Our target is a DUF559 domain-containing protein from Persicimonas caeni. The site is rich in arginine and lysine, spread over helices and loops, with a short stretch of strand that offers hydrophobic side chains.

The target's sequence is: MRHQYTHRKALAERAKTLRKNQTKPERRLWSKLRKKQLDGRKFRRQYILEPFIVDFYCTSCRIAVEVDGPGHHNEEQARRDERRDELLAEKHGVRVLRFDVVEIYSEIDAVLEQIREACEEAEEAEEVEEE

We start from this 88-residue minibinder: NLGELEGMPPAEALQNLRDDIADLEEDREEIRSGKPKNPESLKDEYLDEAEMALEAAREYLEKTPMSPEERRELERLIRQFERMIREQ

Modelled complex:
């Protein structure tokens, strides 16, 4: 009886490692998202959406935010990102936003506005569905 | 490991740690509410975050000069993180 519990434990250990070793751009974005600073929305860091771990996640909006490190800009990586994003959408109903290090350091307000807009779009879509 | 506290003056570090406590208190309320679909994952995250904050606070206390008042407040926050870990 192998198990989901063993797999889940491995993911939890990896998420713990990622939280402890957050990069400086990730810490910068986290400082703006934590404590419901984005208009009362709760974000979590290094959140498990099995089998993936996403950098930041808003559970109410199902918006994931990822910070791409240096060298993340080639066609092969873009195809892998596209497949990952498709699986997150299919398995979890999650929309992924990606930002590079330059955007985080030089354009943080624009980054936050794009995240806010995505959250608002998700909330509006949910309101229509509930009618 | 000082992490996010590295290079912060004591007043700023204390406020950062108070913010951590506020986030953890909110998470604890959510876990205890019974509403989350995956409470075990939230408990794991809660403990990870609390342990990281405690470790950073202890290293900060050891390595950073501060006023007696700032030291007493930091020690109080450390005890609060310890309680939060113990009680979960």
């Amino acid at each position: 009886m192998r198990h989901q519990y063993t797999h889940r434990k491995a993911l939890a250990e990896r998420a713990k490692t990622l939280r402890k070793n957050q990069t400086k751009p990730e810490r910068r974005l986290w400082s703006k998202l934590r404590k419901k600073q984005l208009d009362g929305r709760k974000f979590r860091r290094q959140y498990i959406l099995e089998p993936f771990i996403v950098d930041f996640y808003c559970t109410s909006c199902r918006i994931a935010v990822e910070v791409d490190g240096p060298g993340h800009h080639n066609e092969e990586q873009a195809r892998r990102d596209e497949r990952r994003d498709e699986l997150l959408a299919e398995k979890h109903g999650v929309r992924v936003l990606r930002f590079d290090v330059v955007e985080i350091y030089s354009e943080i307000d624009a980054v936050l506005e794009q995240i806010r807009e995505a959250c608002e779009e998700a909330e509006e879509a949910e309101e229509v569905e509930e009618e | 490991n000082l992490g996010e506290l590295e290079g912060m003056p004591p007043a700023e570090a204390l406020q950062n740690l108070r913010d951590d406590i506020a986030d953890l208190e909110e998470d604890r309320e959510e876990i205890r509410s019974g509403k989350p679909k995956n409470p075990e994952s939230l408990k794991d995250e809660y403990l990870d975050e609390a342990e990281m904050a405690l470790e950073a606070a202890r290293e900060y206390l050891e390595k950073t000069p501060m006023s007696p008042e700032e030291r007493r407040e930091l020690e109080r926050l450390i005890r609060q993180f310890e309680r939060m870990i113990r009680e979960q």

All the structures and binding effects I describe are computed predictions, and none is a measurement.

At the start, the binder's first helix lays acidic side chains against target R34, K35, K36, K42 and R44. Its second helix faces target K16, R19, K20, R44 and R45. Each trial makes one or more swaps in the best design so far, which I'll call the template.

We begin with D27N/K37R, and with it applied, predicted binding is maintained. Binder D27, in the first helix, has salt bridges to target K42 and R44, and asparagine holds the same partners through hydrogen bonds. In the binder's loop, K37 sits near the like charge of target R62, while arginine makes no lasting contact. A small loss may offset a small relief, but we can't separate them. The template stays.

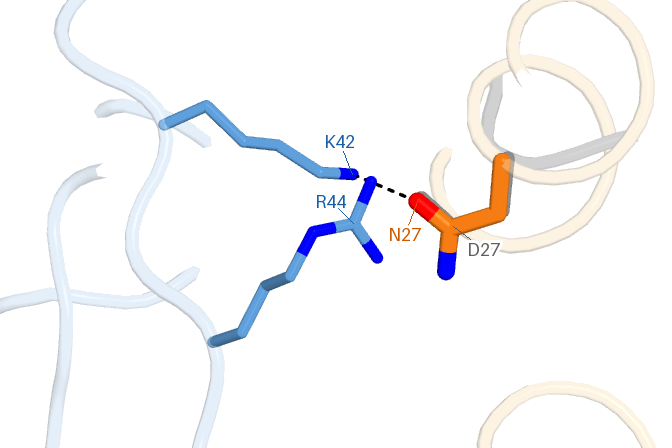
D27N beside target K42 and R44, with the old side chain in gray, the new one in orange and target residues in blue. Only one of the repeated predictions is pictured each time, with dashes for its possible hydrogen bonds; the text goes by what most predictions agree on, which may be fewer bonds.

Next is E4D/N16D, and versus the template, this variant is predicted to be the stronger binder. At loop position 4, the shorter aspartate keeps the salt bridge to target R34, lies against that side chain and adds a hydrogen bond to target W30. In the first helix, N16 only grazes target R34, whereas aspartate forms salt bridges to R34 and K35, plus a backbone hydrogen bond with K35. Two carboxylates now gather at this basic loop, which plausibly explains the gain. Both swaps go forward.

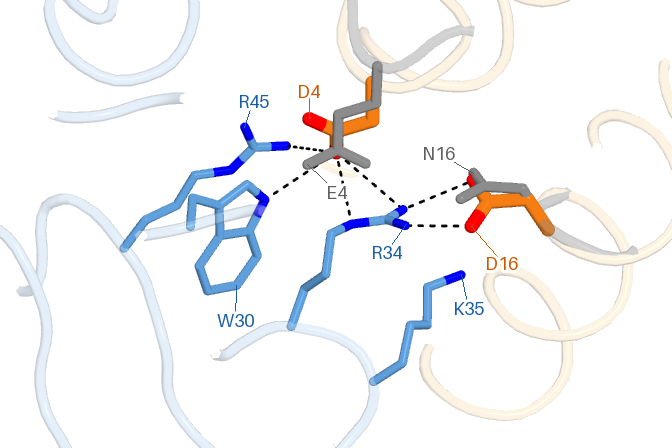
E4D/N16D with target W30, R34, K35 and R45, the old binder overlaid on the new pose.

The D16Q/D23W/E45N variant's affinity is estimated to be close to the template's. Glutamine at 16 gives up both salt bridges. Tryptophan at 23, also in the first helix, spreads over target K35, K42 and F43, where aspartate now makes little contact. In the second helix, asparagine at 45 trades a salt bridge with target R44 for contact with target Y47 and a hydrogen bond to the backbone of target R45. New packing may pay for the lost charge pairs. We keep the template.

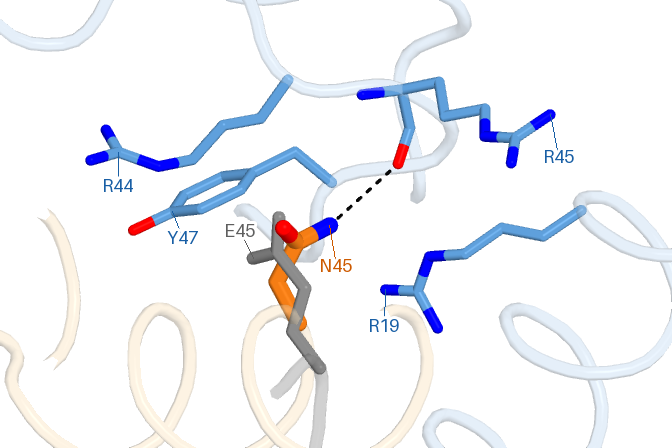
E45N among target R19, R44, R45 and Y47.

Engineered into the template, L42P is predicted to loosen binding. This leucine in the second helix only brushes target R44, and proline makes no stable contact. Binder D44 also loses its salt bridge to target R8. Proline lacks a backbone amide hydrogen, so I suspect it disturbs the helix and its neighbours. The swap is dropped.

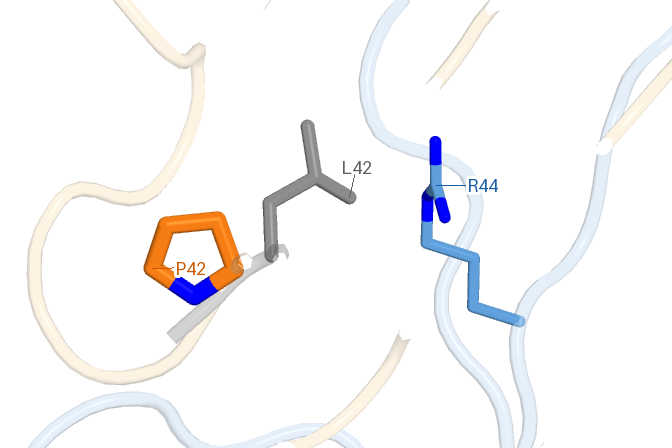
L42P near target R44.

With E45R applied, predicted binding is sharply reduced. The binder's glutamate lies against target R19 and R44 and pairs its charge with R44. With arginine there, the complex can't be modelled reliably, so we have no new contacts to read. The likely trouble is a long, positive side chain between two target arginines. The template stands.

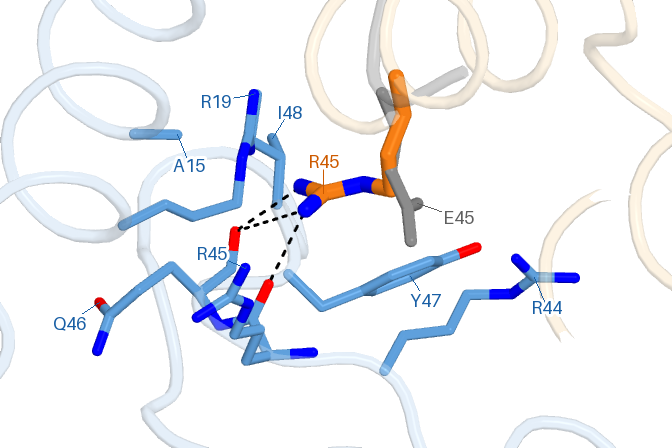
E45R with target A15, R19 and the stretch from R44 to I48.

Versus the template, D4Y/M52Q/E55D is expected to be a much weaker binder. Tyrosine at 4 still touches target R34, but loses the salt bridge and the hydrogen bond to target W30. In the second helix, M52 rests against target R19 and K20, and glutamine exchanges that packing for hydrogen bonds to the R19 backbone and target R45. Position 55 has no lasting contact either way. The first two swaps are the natural suspects, and none is kept.

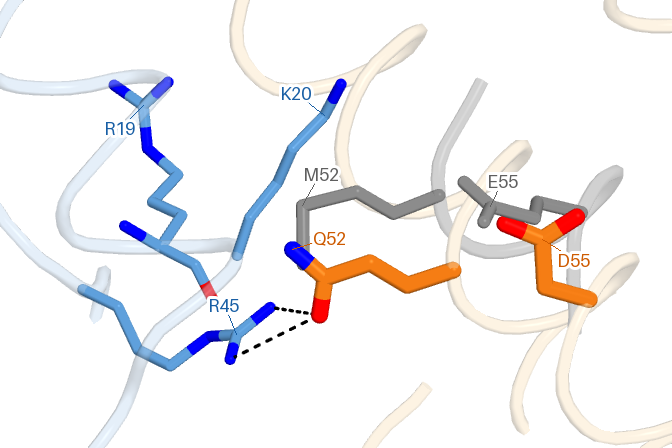
M52Q/E55D with target R19, K20 and R45.

The D16E/D27F/E45D variant's affinity is estimated to be far below the template's. All three positions start with salt bridges: 16 to target R34 and K35, 27 to target K42 and R44, and 45 to target R44. The swaps lengthen one acid, replace another with a ring and shorten the third. No dependable binding arrangement emerges, so contacts can't tell us which matters most. Again the template stays.

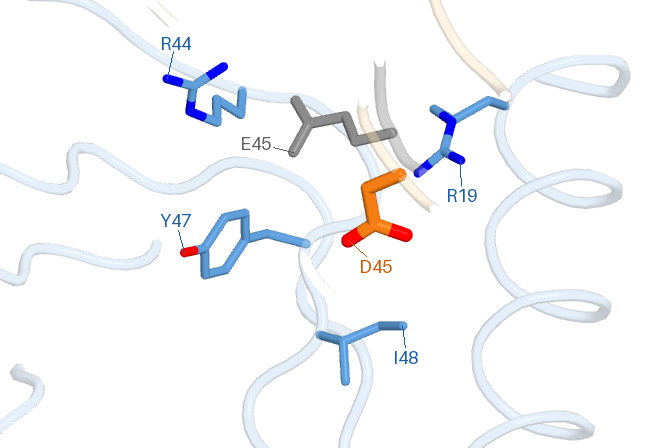
E45D with target R19, R44, Y47 and I48.

Engineered into the template, E45Q is predicted to tighten binding. Glutamine keeps glutamate's shape and still lies against target R19 and R44, with a hydrogen bond to R44 replacing the salt bridge. Elsewhere, binder D23 and E40 gain backbone hydrogen bonds with target K42 and R8, while binder D20 loses its bridge to target R34. So even between two arginines, a negative charge is dispensable. Perhaps a neutral amide is cheaper to shield from water. This becomes the template.

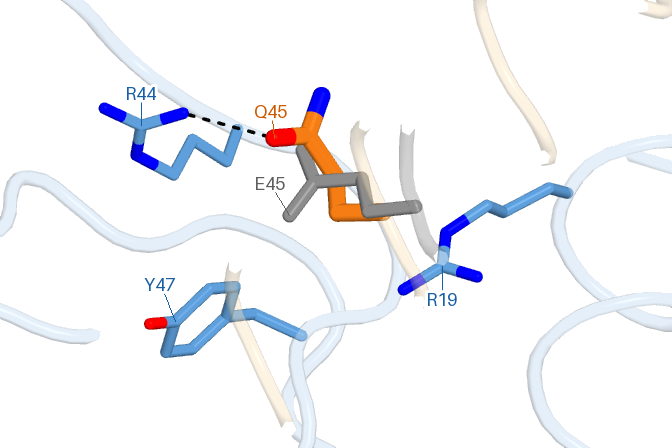
E45Q with target R19, R44 and Y47.

With D16L/N38P/Q45F applied, binding is expected to hold about level. Leucine at 16 touches target R34 but forms no salt bridges. Loop residue 38, which as asparagine skims target Y47 and I48, meets target L49 as proline. Phenylalanine at 45 gives up a hydrogen bond but contacts target R19, R44, R45 and Y47. There is evidently room for a ring here, and added packing may balance the polar losses. We carry none of these forward.

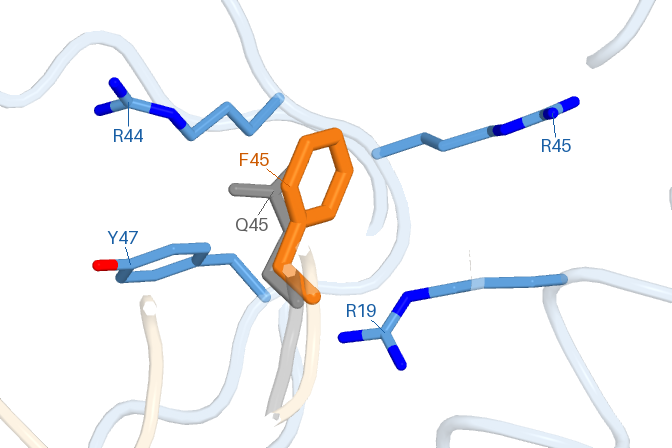
Q45F among target R19, R44, R45 and Y47.

Versus the template, D44Q/D48E is predicted to be the weaker binder. Both swaps are in the second helix. Glutamine at 44 loses the salt bridge to target R8 and leans on target A12 instead. Glutamate at 48 repeats aspartate's contacts with target K16 and R19. Nearby, binder E40, S41 and Q45 each lose a contact, which suggests the longer side chains seat this helix less well. The template is unchanged.

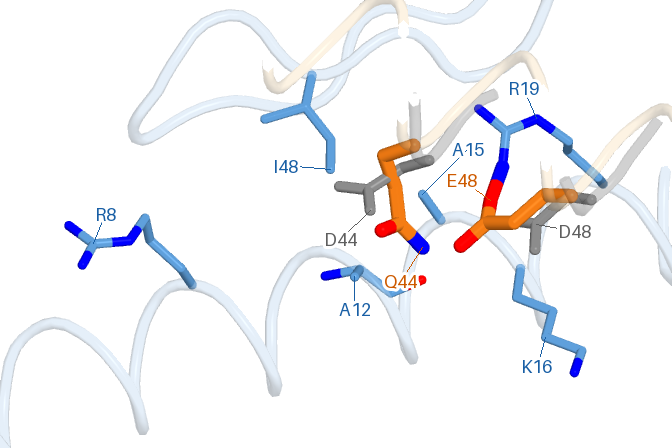
D48E/D44Q with target R8, A12, A15, K16, R19 and I48.

The D23E/E40F/D48S variant's affinity is estimated to be higher than the template's. Glutamate at 23 keeps its contacts with target K42 and also reaches K35. In the second helix, phenylalanine at 40 replaces a backbone hydrogen bond with packing against target R8 and I48, surfaces that suit an aromatic ring. Serine at 48 hydrogen-bonds to target R19, whose salt bridge passes to binder D44 as D44 leaves target R8. We can't apportion the credit, and all three swaps enter the template.

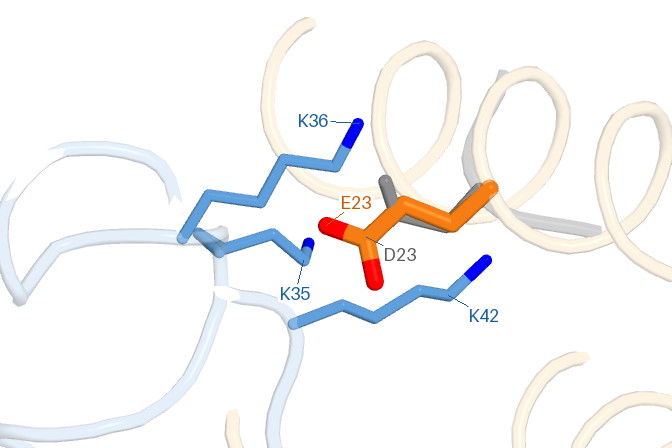
D23E with target K35, K36 and K42.

Engineered into the template, Q45T is predicted to preserve binding. Glutamine touches target R19, R44 and Y47 and hydrogen-bonds to R44. The smaller threonine stays against R44 and hydrogen-bonds to R19 instead, while binder N38 gains a hydrogen bond to the backbone of target I48. Either arginine seems able to serve as the partner. We stay with glutamine.

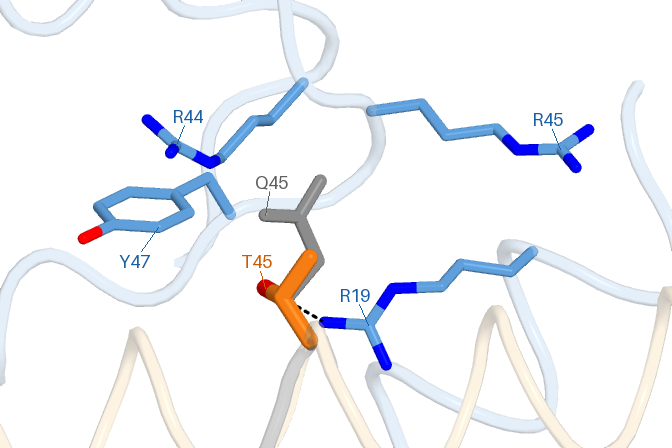
Q45T with target R19, R44, R45 and Y47.

With D16E/E49Q applied, predicted binding is reduced. Glutamate at 16 keeps both salt bridges but loses the backbone hydrogen bond with target K35, and binder D4 lets go of target W30 and R34. In the second helix, glutamine at 49 forfeits the salt bridge to target R45 and finds no replacement. Either swap could be responsible, and neither is kept.

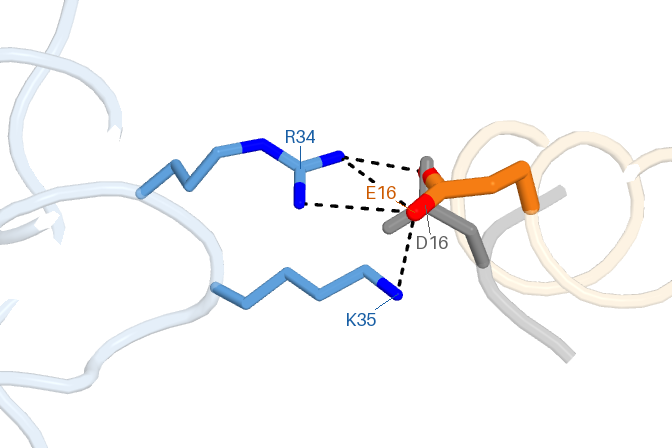
D16E beside target R34 and K35.

Versus the template, E26D/F40I/L42W is expected to be a far weaker binder. Shortening E26 in the first helix removes its salt bridges to target K36 and K42. Isoleucine at 40 still touches target R8 but no longer I48. Tryptophan at 42 gains contact with target R44, Y47 and T59, including a hydrogen bond to Y47. Those gains apparently can't cover the lost reach at 26 and 40, though the bulky ring may carry its own cost. The template stays.

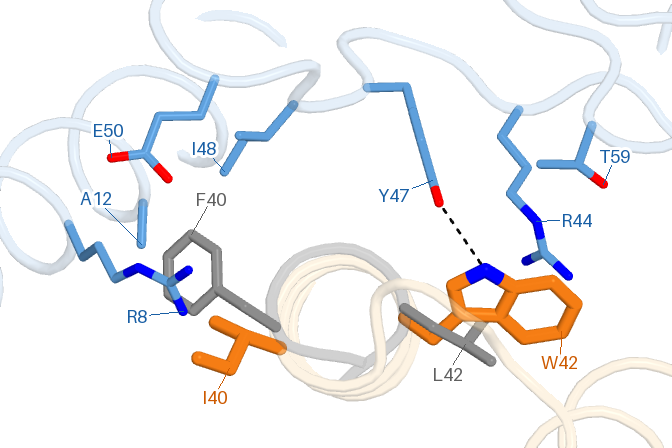
L42W/F40I with target R8, A12, R44, Y47, I48, E50 and T59.

The D16L variant's affinity is estimated to be lower than the template's. Leucine lies against target K35, but the two salt bridges and the backbone hydrogen bond are gone, and binder D4 loses contacts too. This isolates position 16 and supports a real contribution from aspartate. It also suggests that companion swaps compensated when leucine appeared earlier. We keep D16.

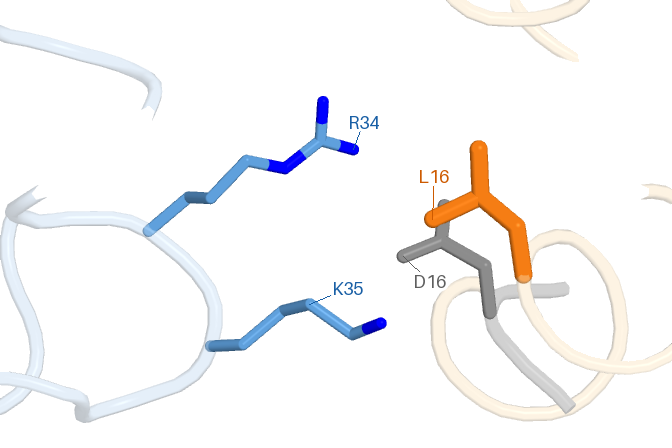
D16L beside target R34 and K35.

Engineered into the template, D27N/F40Y is predicted to loosen binding. Asparagine at 27 again turns the salt bridges with target K42 and R44 into hydrogen bonds. Tyrosine at 40 stays against target R8 and hydrogen-bonds to its backbone, but loses target I48. Since D27N was tolerated alongside K37R, I lean toward the lost hydrophobic contact as the cause, although the template has changed since then. Neither swap is kept.

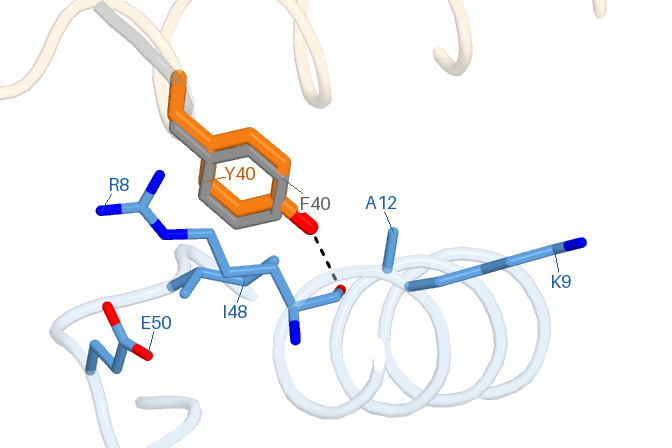
F40Y with target R8, K9, A12, I48 and E50.

The best design overall therefore carries E4D/N16D/D23E/E40F/E45Q/D48S. It is predicted to bind far better than the starting design, and its interface is modelled with confidence.

Its sequence is: NLGDLEGMPPAEALQDLRDDIAELEEDREEIRSGKPKNPFSLKDQYLSEAEMALEAAREYLEKTPMSPEERRELERLIRQFERMIREQ

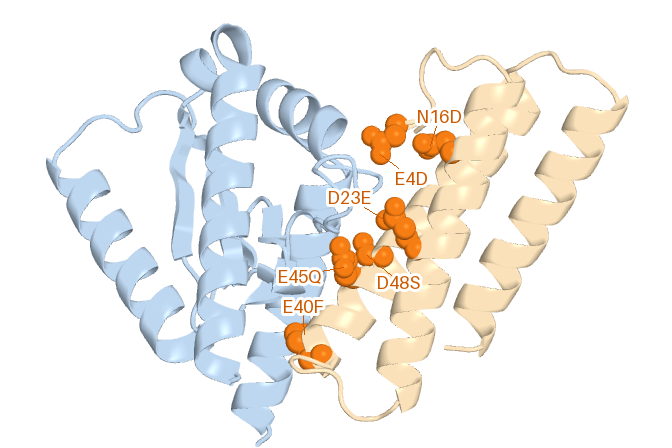
The whole final complex, with the target in pale blue, the binder in pale orange and side chains that differ from the start as orange spheres.

So what does this target want? Along its basic loops, the predictions favor acids of the right length: aspartates at binder positions 4 and 16 for target R34 and K35, and glutamate at 26 for target K36 and K42. Binder E23 lies along target K35 and K42, and D27 bridges to K42 and R44, though its charge may be negotiable.

On the second helix, they favor a more mixed surface. That means phenylalanine at 40 against target R8 and I48, and a neutral side chain such as glutamine or threonine at 45, between target R19 and R44. Binder D44 and a small serine at 48 share target R19, E49 pairs with target R45, and M52 covers target R19 and K20. Many of these preferences come from grouped swaps, so hold them loosely.

The clearest things to avoid, by these predictions, are arginine at 45, proline at 42 and leucine alone at 16. And be wary of calling a swap conservative, because one methylene or one hydroxyl can change which target residues a side chain reaches.